# Shaping a Minibinder Against a HEAT Repeat Surface

The surface we set out to cover was a stretch of helices and their connecting loops near the N-terminus of the target, a HEAT repeat domain-containing protein from a marine sediment metagenome.

Here is the target: MLVEHKKLRSCHTSKIYQALLTAISDKTKALEIRCRALEAAAPLSLPQVKKAITEAYQGNNSKLKISAIYAMGKNCDHCWLPTLLKELASPDTEIRYEAAEACAELGAEEAIPSLKELIADPDIDVQFAAIQALGKIGGNEAKECLEQCLDGPSEAIYQAAEQALRELETWEDPFAFKA

And here is the 65-residue minibinder we began with: SFLTPEGRAELRREAIENGLDEEAERILSADEISDLDEIRLIAKILRRQMRVIAEADERLRREAA

A model of the two together, with the target as the first chain:
């Protein structure tokens, strides 16, 4: 067992990480504290963290639900993909925004068709998030979507797509890019 | 306070071991530290630990190739 893995294993018993988990479930804590604690704990690949994300997502509080979607991206586990794909079609603008960013964090090529639809979203910030996510996910389908944005009517979308294409090509071949 | 005294001592030890920045030192030196600042520090520590592990795994993968 490597020293790095021993540190991660000790996170289960760590007072600082246990305090995060306790705060997430404590309904007497300020909502901002609970949200930030969930988001801070999200990278831990522990059953207790996945349970906390699931409970926050399924609960009645919209801010905790949004934080849970953000946390799914930071947890970076493909077990969240069915949920994220569903939420890309949410009627809630902020949820669509966060789901797009989370799909980008997962590198989820399965999200590309839904992200393509979000380029025409009524909300401009969702449009930009979808374009950025396509650039981060990469691949031929994402590249084709971004290239089609260059032919569209919006200067803002054109600039966002051009930026995303530059980042996509850098990730695929970091030595091919020159500013 | 978000943390117990034992938890805060652990936070300080982890910050030193992970080489956290000037912001972390300022927060840890203050007489009063907000719950949000403590959470921010814990998040910084975790991100660094995850980066160290990812870098170690990448080195092992390169050596195996």
């Amino acid at each position: 067992m490597l020293v790095e893995h021993k540190k991660l294993r000790s996170c289960h018993t760590s007072k600082i990480y246990q305090a995060l988990l306790t705060a997430i479930s404590d309904k007497t804590k300020a909502l901002e504290i609970r949200c930030r604690a969930l988001e801070a704990a999200a990278p831990l690949s522990l059953p207790q963290v996945k349970k906390a994300i699931t409970e926050a997502y399924q609960g009645n509080n919209s801010k905790l639900k949004i934080s849970a979607i953000y946390a799914m991206g930071k947890n970076c586990d493909h077990c969240w993909l069915p949920t994220l794909l569903k939420e890309l079609a949410s009627p809630d603008t902020e949820i669509r925004y966060e789901a797009a960013e989370a799909c980008a964090e997962l590198g989820a090529e399965e999200a590309i068709p839904s992200l393509k639809e979000l380029i025409a979203d009524p909300d401009i910030d969702v449009q930009f998030a979808a374009i950025q996510a396509l650039g981060k996910i990469g691949g031929n389908e994402a590249k084709e979507c971004l290239e089609q944005c260059l032919d569209g009517p919006s200067e803002a979308i054109y600039q966002a797509a051009e930026q995303a294409l530059r980042e996509l090509e850098t990730w695929e071949d970091p030595f091919a890019f020159k500013a | 306070s978000f943390l117990t005294p034992e938890g805060r001592a652990e936070l300080r030890r982890e910050a030193i071991e992970n080489g956290l920045d000037e912001e972390a030192e300022r927060i840890l030196s203050a007489d009063e530290i907000s719950d949000l600042d403590e959470i921010r520090l814990i998040a910084k520590i975790l991100r660094r630990q995850m980066r160290v592990i990812a870098e170690a795994d990448e080195r092992l993968r390169r050596e195996a190739a």

Nothing was measured at the bench: every structure was computed, and every effect was judged from the modelled interface. Each mutant was built from, and compared with, the best design up to that point, which I will call the parent. All mutations were in the binder.

## 1. Ile39→Gly/Gln49→Asp

We began with Ile39→Gly/Gln49→Asp, and predicted affinity fell sharply. In the parent, Ile39 reached from helix 3 to target Leu20, Ile33, Arg36 and Ala37, while Gln49 hydrogen-bonded to target Tyr17. The mutant could not be placed reliably on the target. Glycine both removes a hydrophobic side chain and weakens a helix, so I suspected position 39, although Asp49 may have contributed. We kept the starting design.

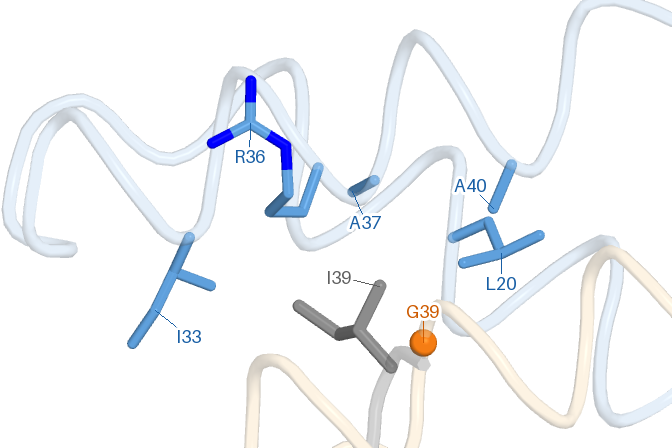
Ile39→Gly near target Leu20, Ile33, Arg36, Ala37 and Ala40, with the old side chain in gray, the new in orange and target residues in blue. Each close-up shows one of several predicted models, with close polar atoms joined by dashes; the discussion ignores those that don't recur across predictions.

## 2. Ala30→Val

Ala30→Val gave a better predicted binder, and it became the parent. Neither residue at this loop position held a lasting contact with the target. Elsewhere, binder Met50 gained a contact with target Pro43, and binder Leu60 with target Met1. The larger side chain may have adjusted the binder's own fold, but no direct contact explained the gain.

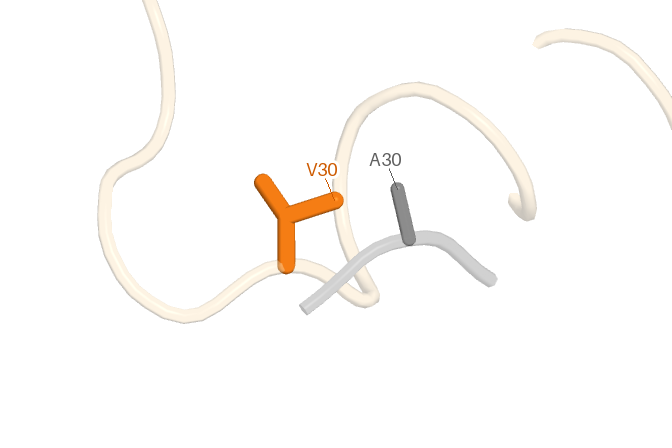
Ala30→Val, with no target residue near enough to be drawn.

## 3. Ile42→Leu/Arg62→Phe

Ile42→Leu/Arg62→Phe was predicted to be severely damaging, so the parent stayed. In helix 3, Leu42 kept the isoleucine's contacts with target Ile16 and Leu20 and added Tyr17. Position 62 stayed off the target. Binder Asp57 gained a hydrogen bond to target His5, while binder Met50 lost target Pro43. These small exchanges did not account for so large a drop.

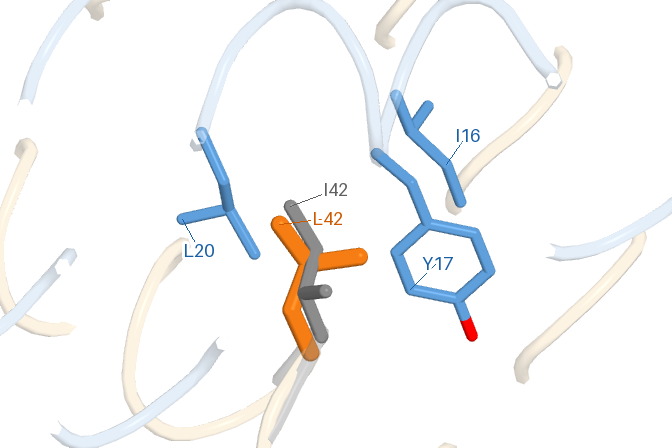
Ile42→Leu beside target Ile16, Tyr17 and Leu20.

## 4. Leu11→Phe/Leu60→Phe

With Leu11→Phe/Leu60→Phe, predicted affinity decreased steeply, and we dropped the pair. Phe11, in helix 1, still met target Ile16, but Phe60, in helix 3, lost the leucine's contact with target Met1. Binder Glu10 also lost its hydrogen bonds to target Ser14 and the Lys15 backbone, along with its Ile16 contact. A bulky ring next door at position 11 may have pushed it out of place.

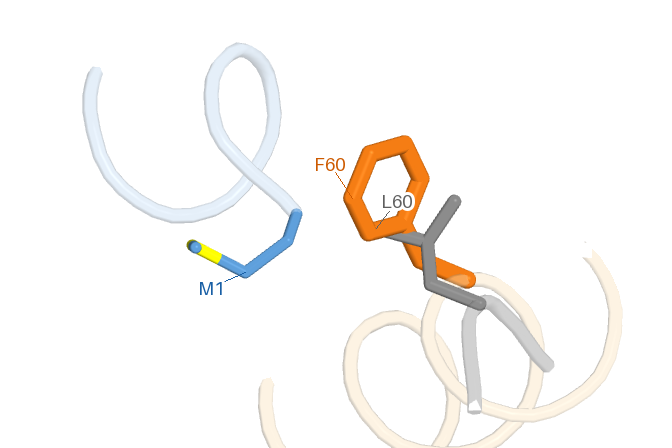
Leu60→Phe and target Met1, with the old binder overlaid on the new pose.

## 5. Ile42→Leu/Asp57→Pro

Ile42→Leu/Asp57→Pro made a much poorer predicted binder and was set aside. Leu42 still lay against target Ile16 and Leu20, and Pro57 lost the aspartate's faint contact with target His5. The whole binder shifted: its Phe2 left target Ala19 and Leu20 for Lys29, and its Glu10 traded the hydrogen bond to target Ser14 for a salt bridge with Lys15. Proline could have disrupted helix 3, but Leu42 had now appeared in two poor mutants and was also suspect.

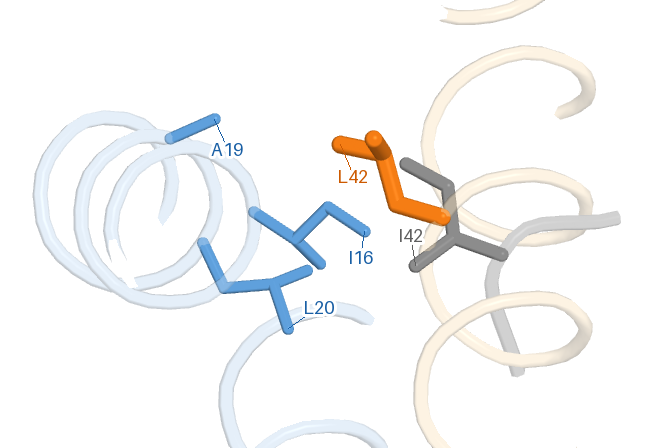
Ile42→Leu among target Ile16, Ala19 and Leu20.

## 6. Leu36→Trp

For Leu36→Trp, predicted affinity fell a long way, and the parent stood. Tryptophan touched the same target residues from helix 3 as leucine had: Glu32, Ile33 and Arg36. However, the binder moved, parting its Ile39 from target Leu20 and its Leu60 from target Met1. I inferred that the large ring could be accommodated only by displacing the helix.

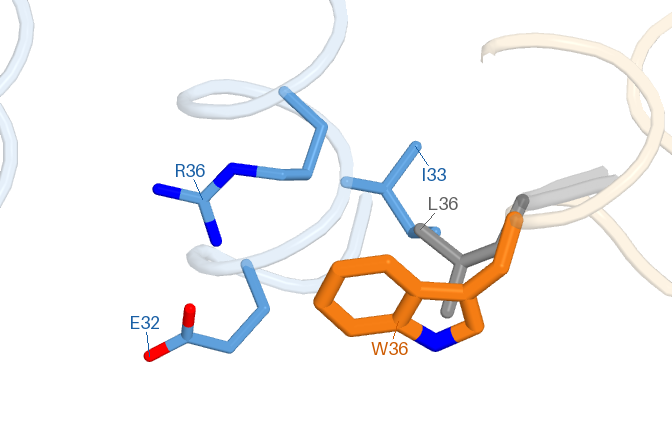
Leu36→Trp against target Glu32, Ile33 and Arg36.

## 7. Gln49→Lys/Leu60→Tyr

Gln49→Lys/Leu60→Tyr was predicted to be advantageous, and both mutations were carried forward. By this stage Gln49 had no consistent partner, whereas Lys49 reached target Leu8, plausibly through the hydrocarbon part of its long side chain. Tyr60 gave up the contact with target Met1, which suggested that this contact was dispensable. We could not credit either mutation alone.

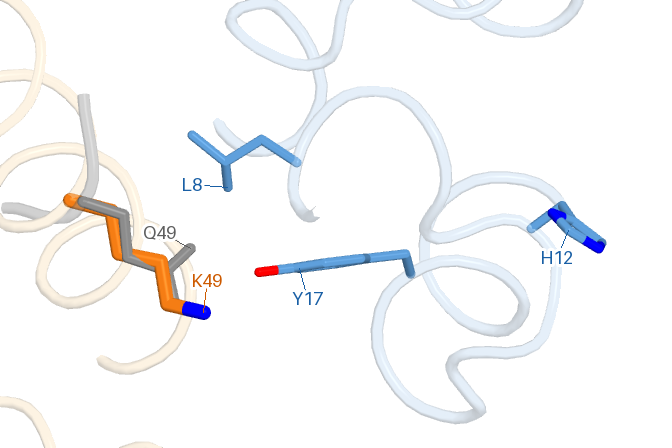
Gln49→Lys near target Leu8, His12 and Tyr17.

## 8. Ala43→Asp/Lys49→Glu

Ala43→Asp/Lys49→Glu lowered predicted affinity greatly, and neither was kept. In helix 3, Asp43 still faced target Ala40, putting a charge against a methyl group. Glu49 left target Leu8 and only brushed Arg9 and Thr13. Binder Arg47 came close to the like-charged target Lys74, while binder Leu3 lost target Ile16 and binder Glu10 lost target Ser14. Either new carboxylate could have unsettled the fit.

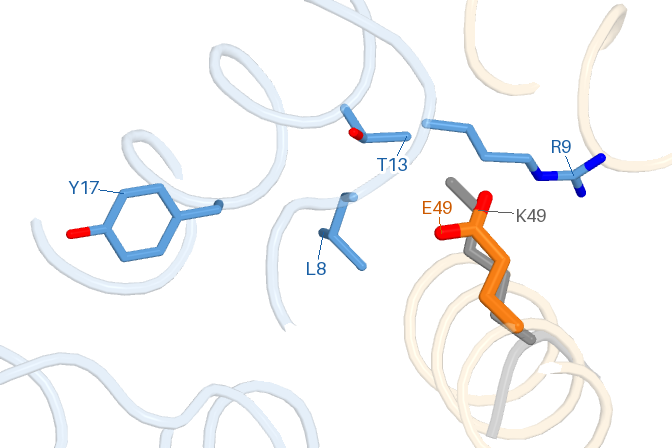
Lys49→Glu with target Leu8, Arg9, Thr13 and Tyr17.

## 9. Ala43→Leu/Ile53→Ala

Ala43→Leu/Ile53→Ala was a far poorer predicted binder, leaving the parent in place. Leu43 stayed against target Ala40, but shortening residue 53, farther along helix 3, removed contacts with target His5 and Leu8. Binder Ile39 also lost target Ile33, and binder Met50 lost target Leu8. Crowding at 43, lost hydrophobic contact at 53, or both could have been responsible.

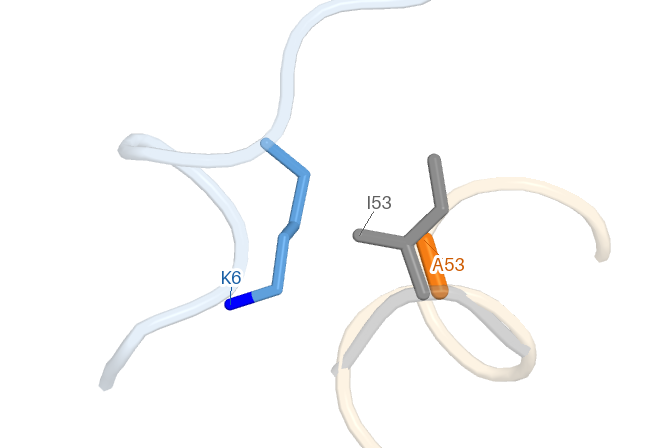
Ile53→Ala near target Lys6, with the old binder overlaid on the new pose.

## 10. Leu36→Ala/Ile39→Gln

With Leu36→Ala/Ile39→Gln, predicted affinity dropped heavily, and we discarded the mutant. These side chains, a helical turn apart, had together covered target Leu20, Glu32, Ile33, Arg36 and Ala37. With one shortened and the other made polar, no trustworthy binding arrangement emerged. An amide would be expected to suit the largely nonpolar surroundings of position 39 badly.

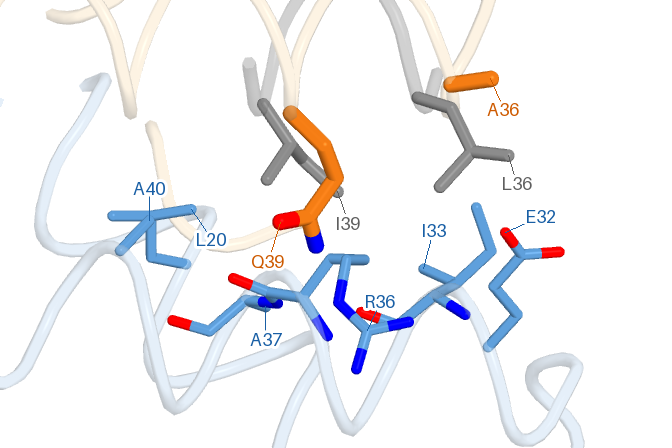
Leu36→Ala/Ile39→Gln overlaid on the earlier design's pose, with target Leu20, Glu32, Ile33, Arg36, Ala37 and Ala40.

## 11. Phe2→Ile/Leu46→Ile

Phe2→Ile/Leu46→Ile increased predicted affinity, giving us a new parent. In the N-terminal loop, Ile2 kept target Ala19 but let go of Leu20. In helix 3, Ile46 retained target Tyr17 and Leu44 and added Pro43. Binder Leu3 gained target Ala19, binder Glu14 gained target Ile16, and binder Asp35 formed a salt bridge with target Lys29. The reshaped hydrophobic side chains perhaps allowed closer seating, though their separate contributions were unknown.

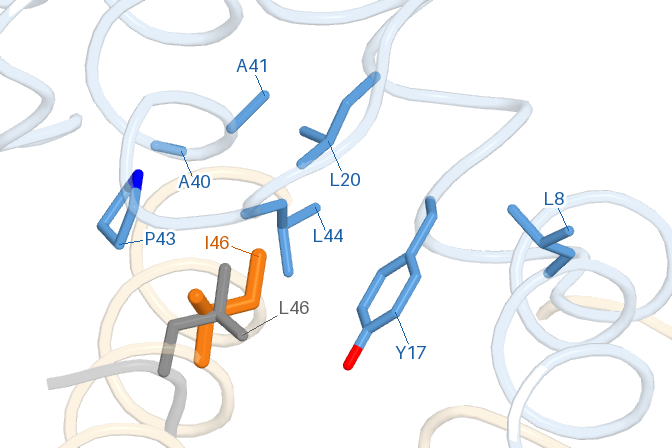
Leu46→Ile amid target Leu8, Tyr17, Leu20, Ala40, Ala41, Pro43 and Leu44.

## 12. Arg40→Ala/Met50→Val

Arg40→Ala/Met50→Val was predicted to be tolerated, with essentially no change, so we kept the parent. Both positions lay in helix 3. Residue 40 had no persistent target contact in either form, and valine at 50 grazed target Pro43 just as methionine had. Apparently neither long side chain was doing much at the interface.

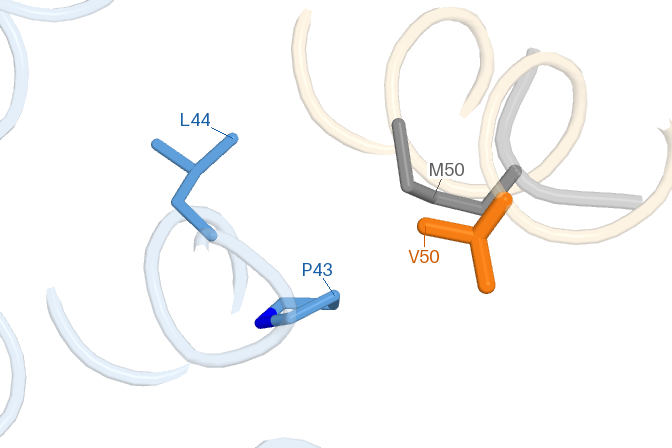
Met50→Val beside target Pro43 and Leu44.

## 13. Glu10→Asp/Ala43→Ile

Under Glu10→Asp/Ala43→Ile, predicted affinity decreased drastically, and the pair was rejected. From helix 1, Glu10 had hydrogen-bonded to target Ser14 and the Lys15 backbone. Aspartate, one carbon shorter, lost both bonds and only skimmed target Lys15 and Ile16. Ile43 still met target Ala40, but binder Ile39 lost target Leu20 and binder Leu3 lost target Ile16. A new salt bridge from binder Glu6 to target Lys15 did not compensate. Too little reach at 10 and too much bulk at 43 were both plausible causes.

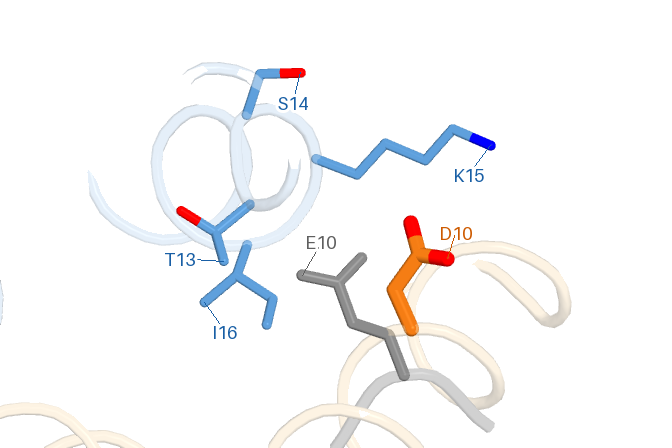
Glu10→Asp alongside target Thr13, Ser14, Lys15 and Ile16.

## 14. Leu11→Ala/Asp35→Ser

Leu11→Ala/Asp35→Ser was predicted to be highly damaging and went no further. Ala11 no longer reached target Ile16. Ser35, in helix 3, lost the salt bridge to target Lys29 and most of the contact with target Ile33. The binder moved, its Ile2 and Leu3 coming away while its own Ala24 and Ile33 met the target instead. Either lost interaction might have let it slip.

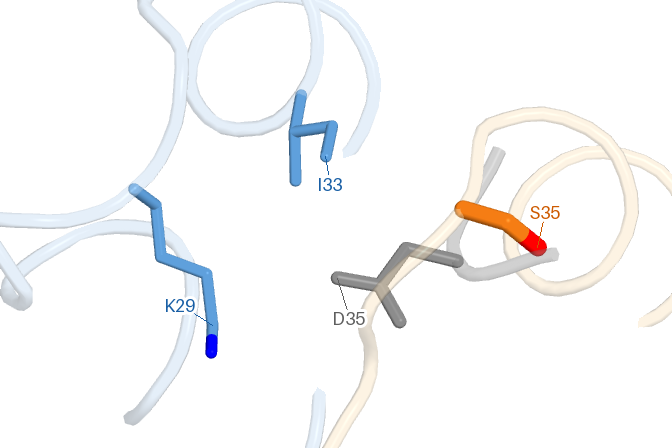
Asp35→Ser near target Lys29 and Ile33.

## 15. Asp35→Ser/Leu36→Thr

Asp35→Ser/Leu36→Thr left predicted affinity about level, and the parent remained. Ser35 again lacked the salt bridge but stayed against target Ile33. Thr36 lost target Glu32 and Arg36, keeping only a glancing contact with Ile33, while binder Glu10 gained a hydrogen bond to the backbone of target Ile16. So the salt bridge looked optional, which pointed to Leu11→Ala as the likelier cause of the previous drop. Position 36 seemed to accept shrinking more readily than enlargement.

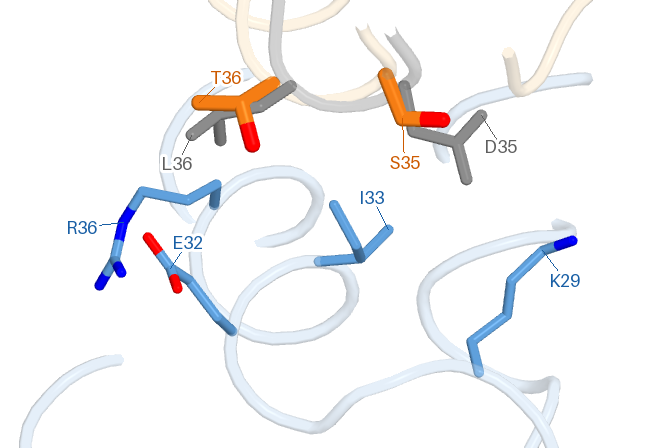
Asp35→Ser/Leu36→Thr with target Lys29, Glu32, Ile33 and Arg36.

## 16. Ile42→Arg/Lys49→Arg

Ile42→Arg/Lys49→Arg yielded a much poorer predicted binder, which we did not keep. Ile42 had rested on target Ile16 and Leu20, whereas Lys49 had only marginal contact with target Tyr17 in this parent. The mutant found no dependable position on the target. Forcing a charge onto that hydrophobic patch at 42 seemed a likelier explanation than the conservative exchange at 49.

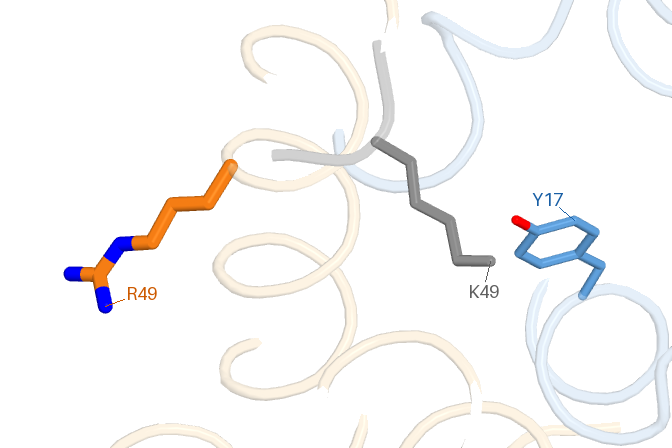
Lys49→Arg and target Tyr17, with the mutant overlaid on the earlier design's pose.

## 17. Met50→Val

Met50→Val on its own was predicted to be tolerated, bringing no real gain or loss, and the parent was retained. Methionine had just brushed target Pro43, and valine made similarly light contacts with target Lys6, Leu8 and Pro43. This agreed with mutant 12 and suggested a forgiving position at the rim.

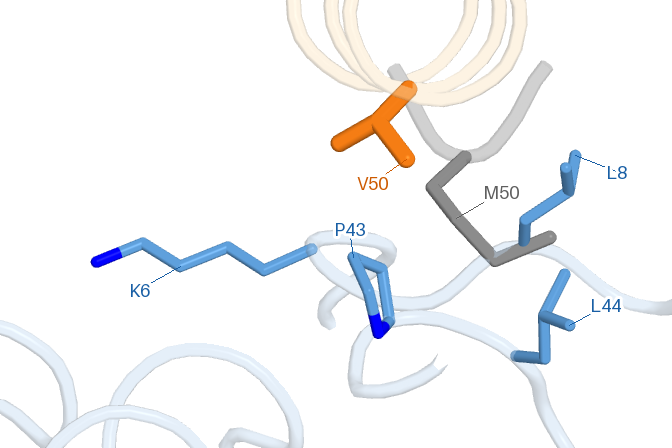
Met50→Val near target Lys6, Leu8, Pro43 and Leu44.

## 18. Ile39→Tyr

With Ile39→Tyr, predicted affinity fell dramatically, and the parent stayed. Isoleucine had fitted among target Leu20, Ile33, Arg36 and Ala37, but with tyrosine the binder could not be positioned with any certainty. Here position 39 was changed alone. Taken with the glycine and glutamine mutants, the result suggested a site needing a hydrophobic side chain of limited size.

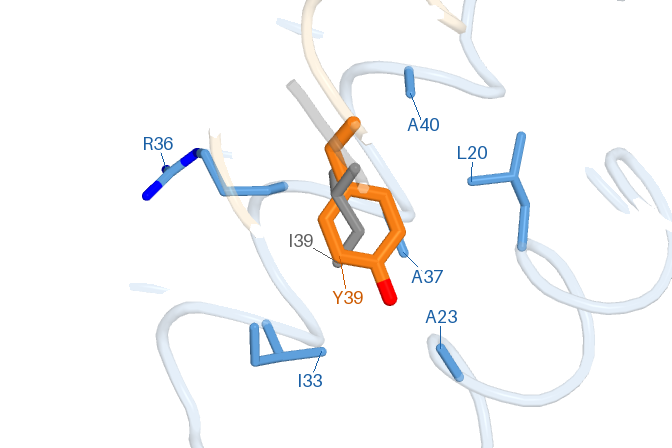
Ile39→Tyr surrounded by target Leu20, Ala23, Ile33, Arg36, Ala37 and Ala40.

## What the predictions favored

The best design was mutant 11, carrying Phe2→Ile/Ala30→Val/Leu46→Ile/Gln49→Lys/Leu60→Tyr. It was a far better predicted binder than the starting design, with a confidently modelled interface.

Its sequence was: SILTPEGRAELRREAIENGLDEEAERILSVDEISDLDEIRLIAKIIRRKMRVIAEADERYRREAA

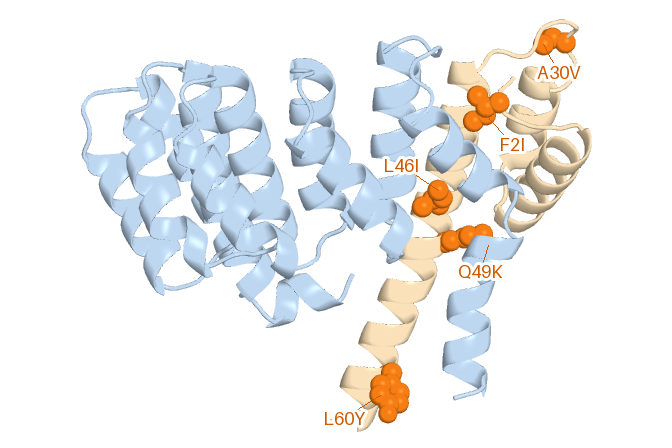
The final complex, with the target in pale blue, the binder in pale orange and side chains that differ from the start as orange spheres.

So what did this target want? The predictions favored a row of aliphatic side chains along binder helix 3: Ile39 among target Leu20, Ile33, Arg36 and Ala37; Ile42 on target Ile16 and Leu20; a small Ala43 opposite target Ala40; and Ile46 against target Tyr17, Pro43 and Leu44. They also favored covering target Ile16 and Ala19 with binder Ile2, Leu3 and Leu11, and keeping binder Glu10, long enough to hydrogen-bond to target Ser14 and the Lys15 backbone.

There was latitude at binder positions 35, 40 and 50, and room for a smaller residue at 36. The clearest things to avoid, each shown by a single mutation, were tryptophan at 36 and tyrosine at 39. On the less certain evidence of paired mutations, the predictions also disfavored glycine or glutamine at 39, leucine or arginine at 42, anything larger than alanine at 43, a shorter acid at 10, resizing Leu11, acids at 49, trimming Ile53 and proline within helix 3.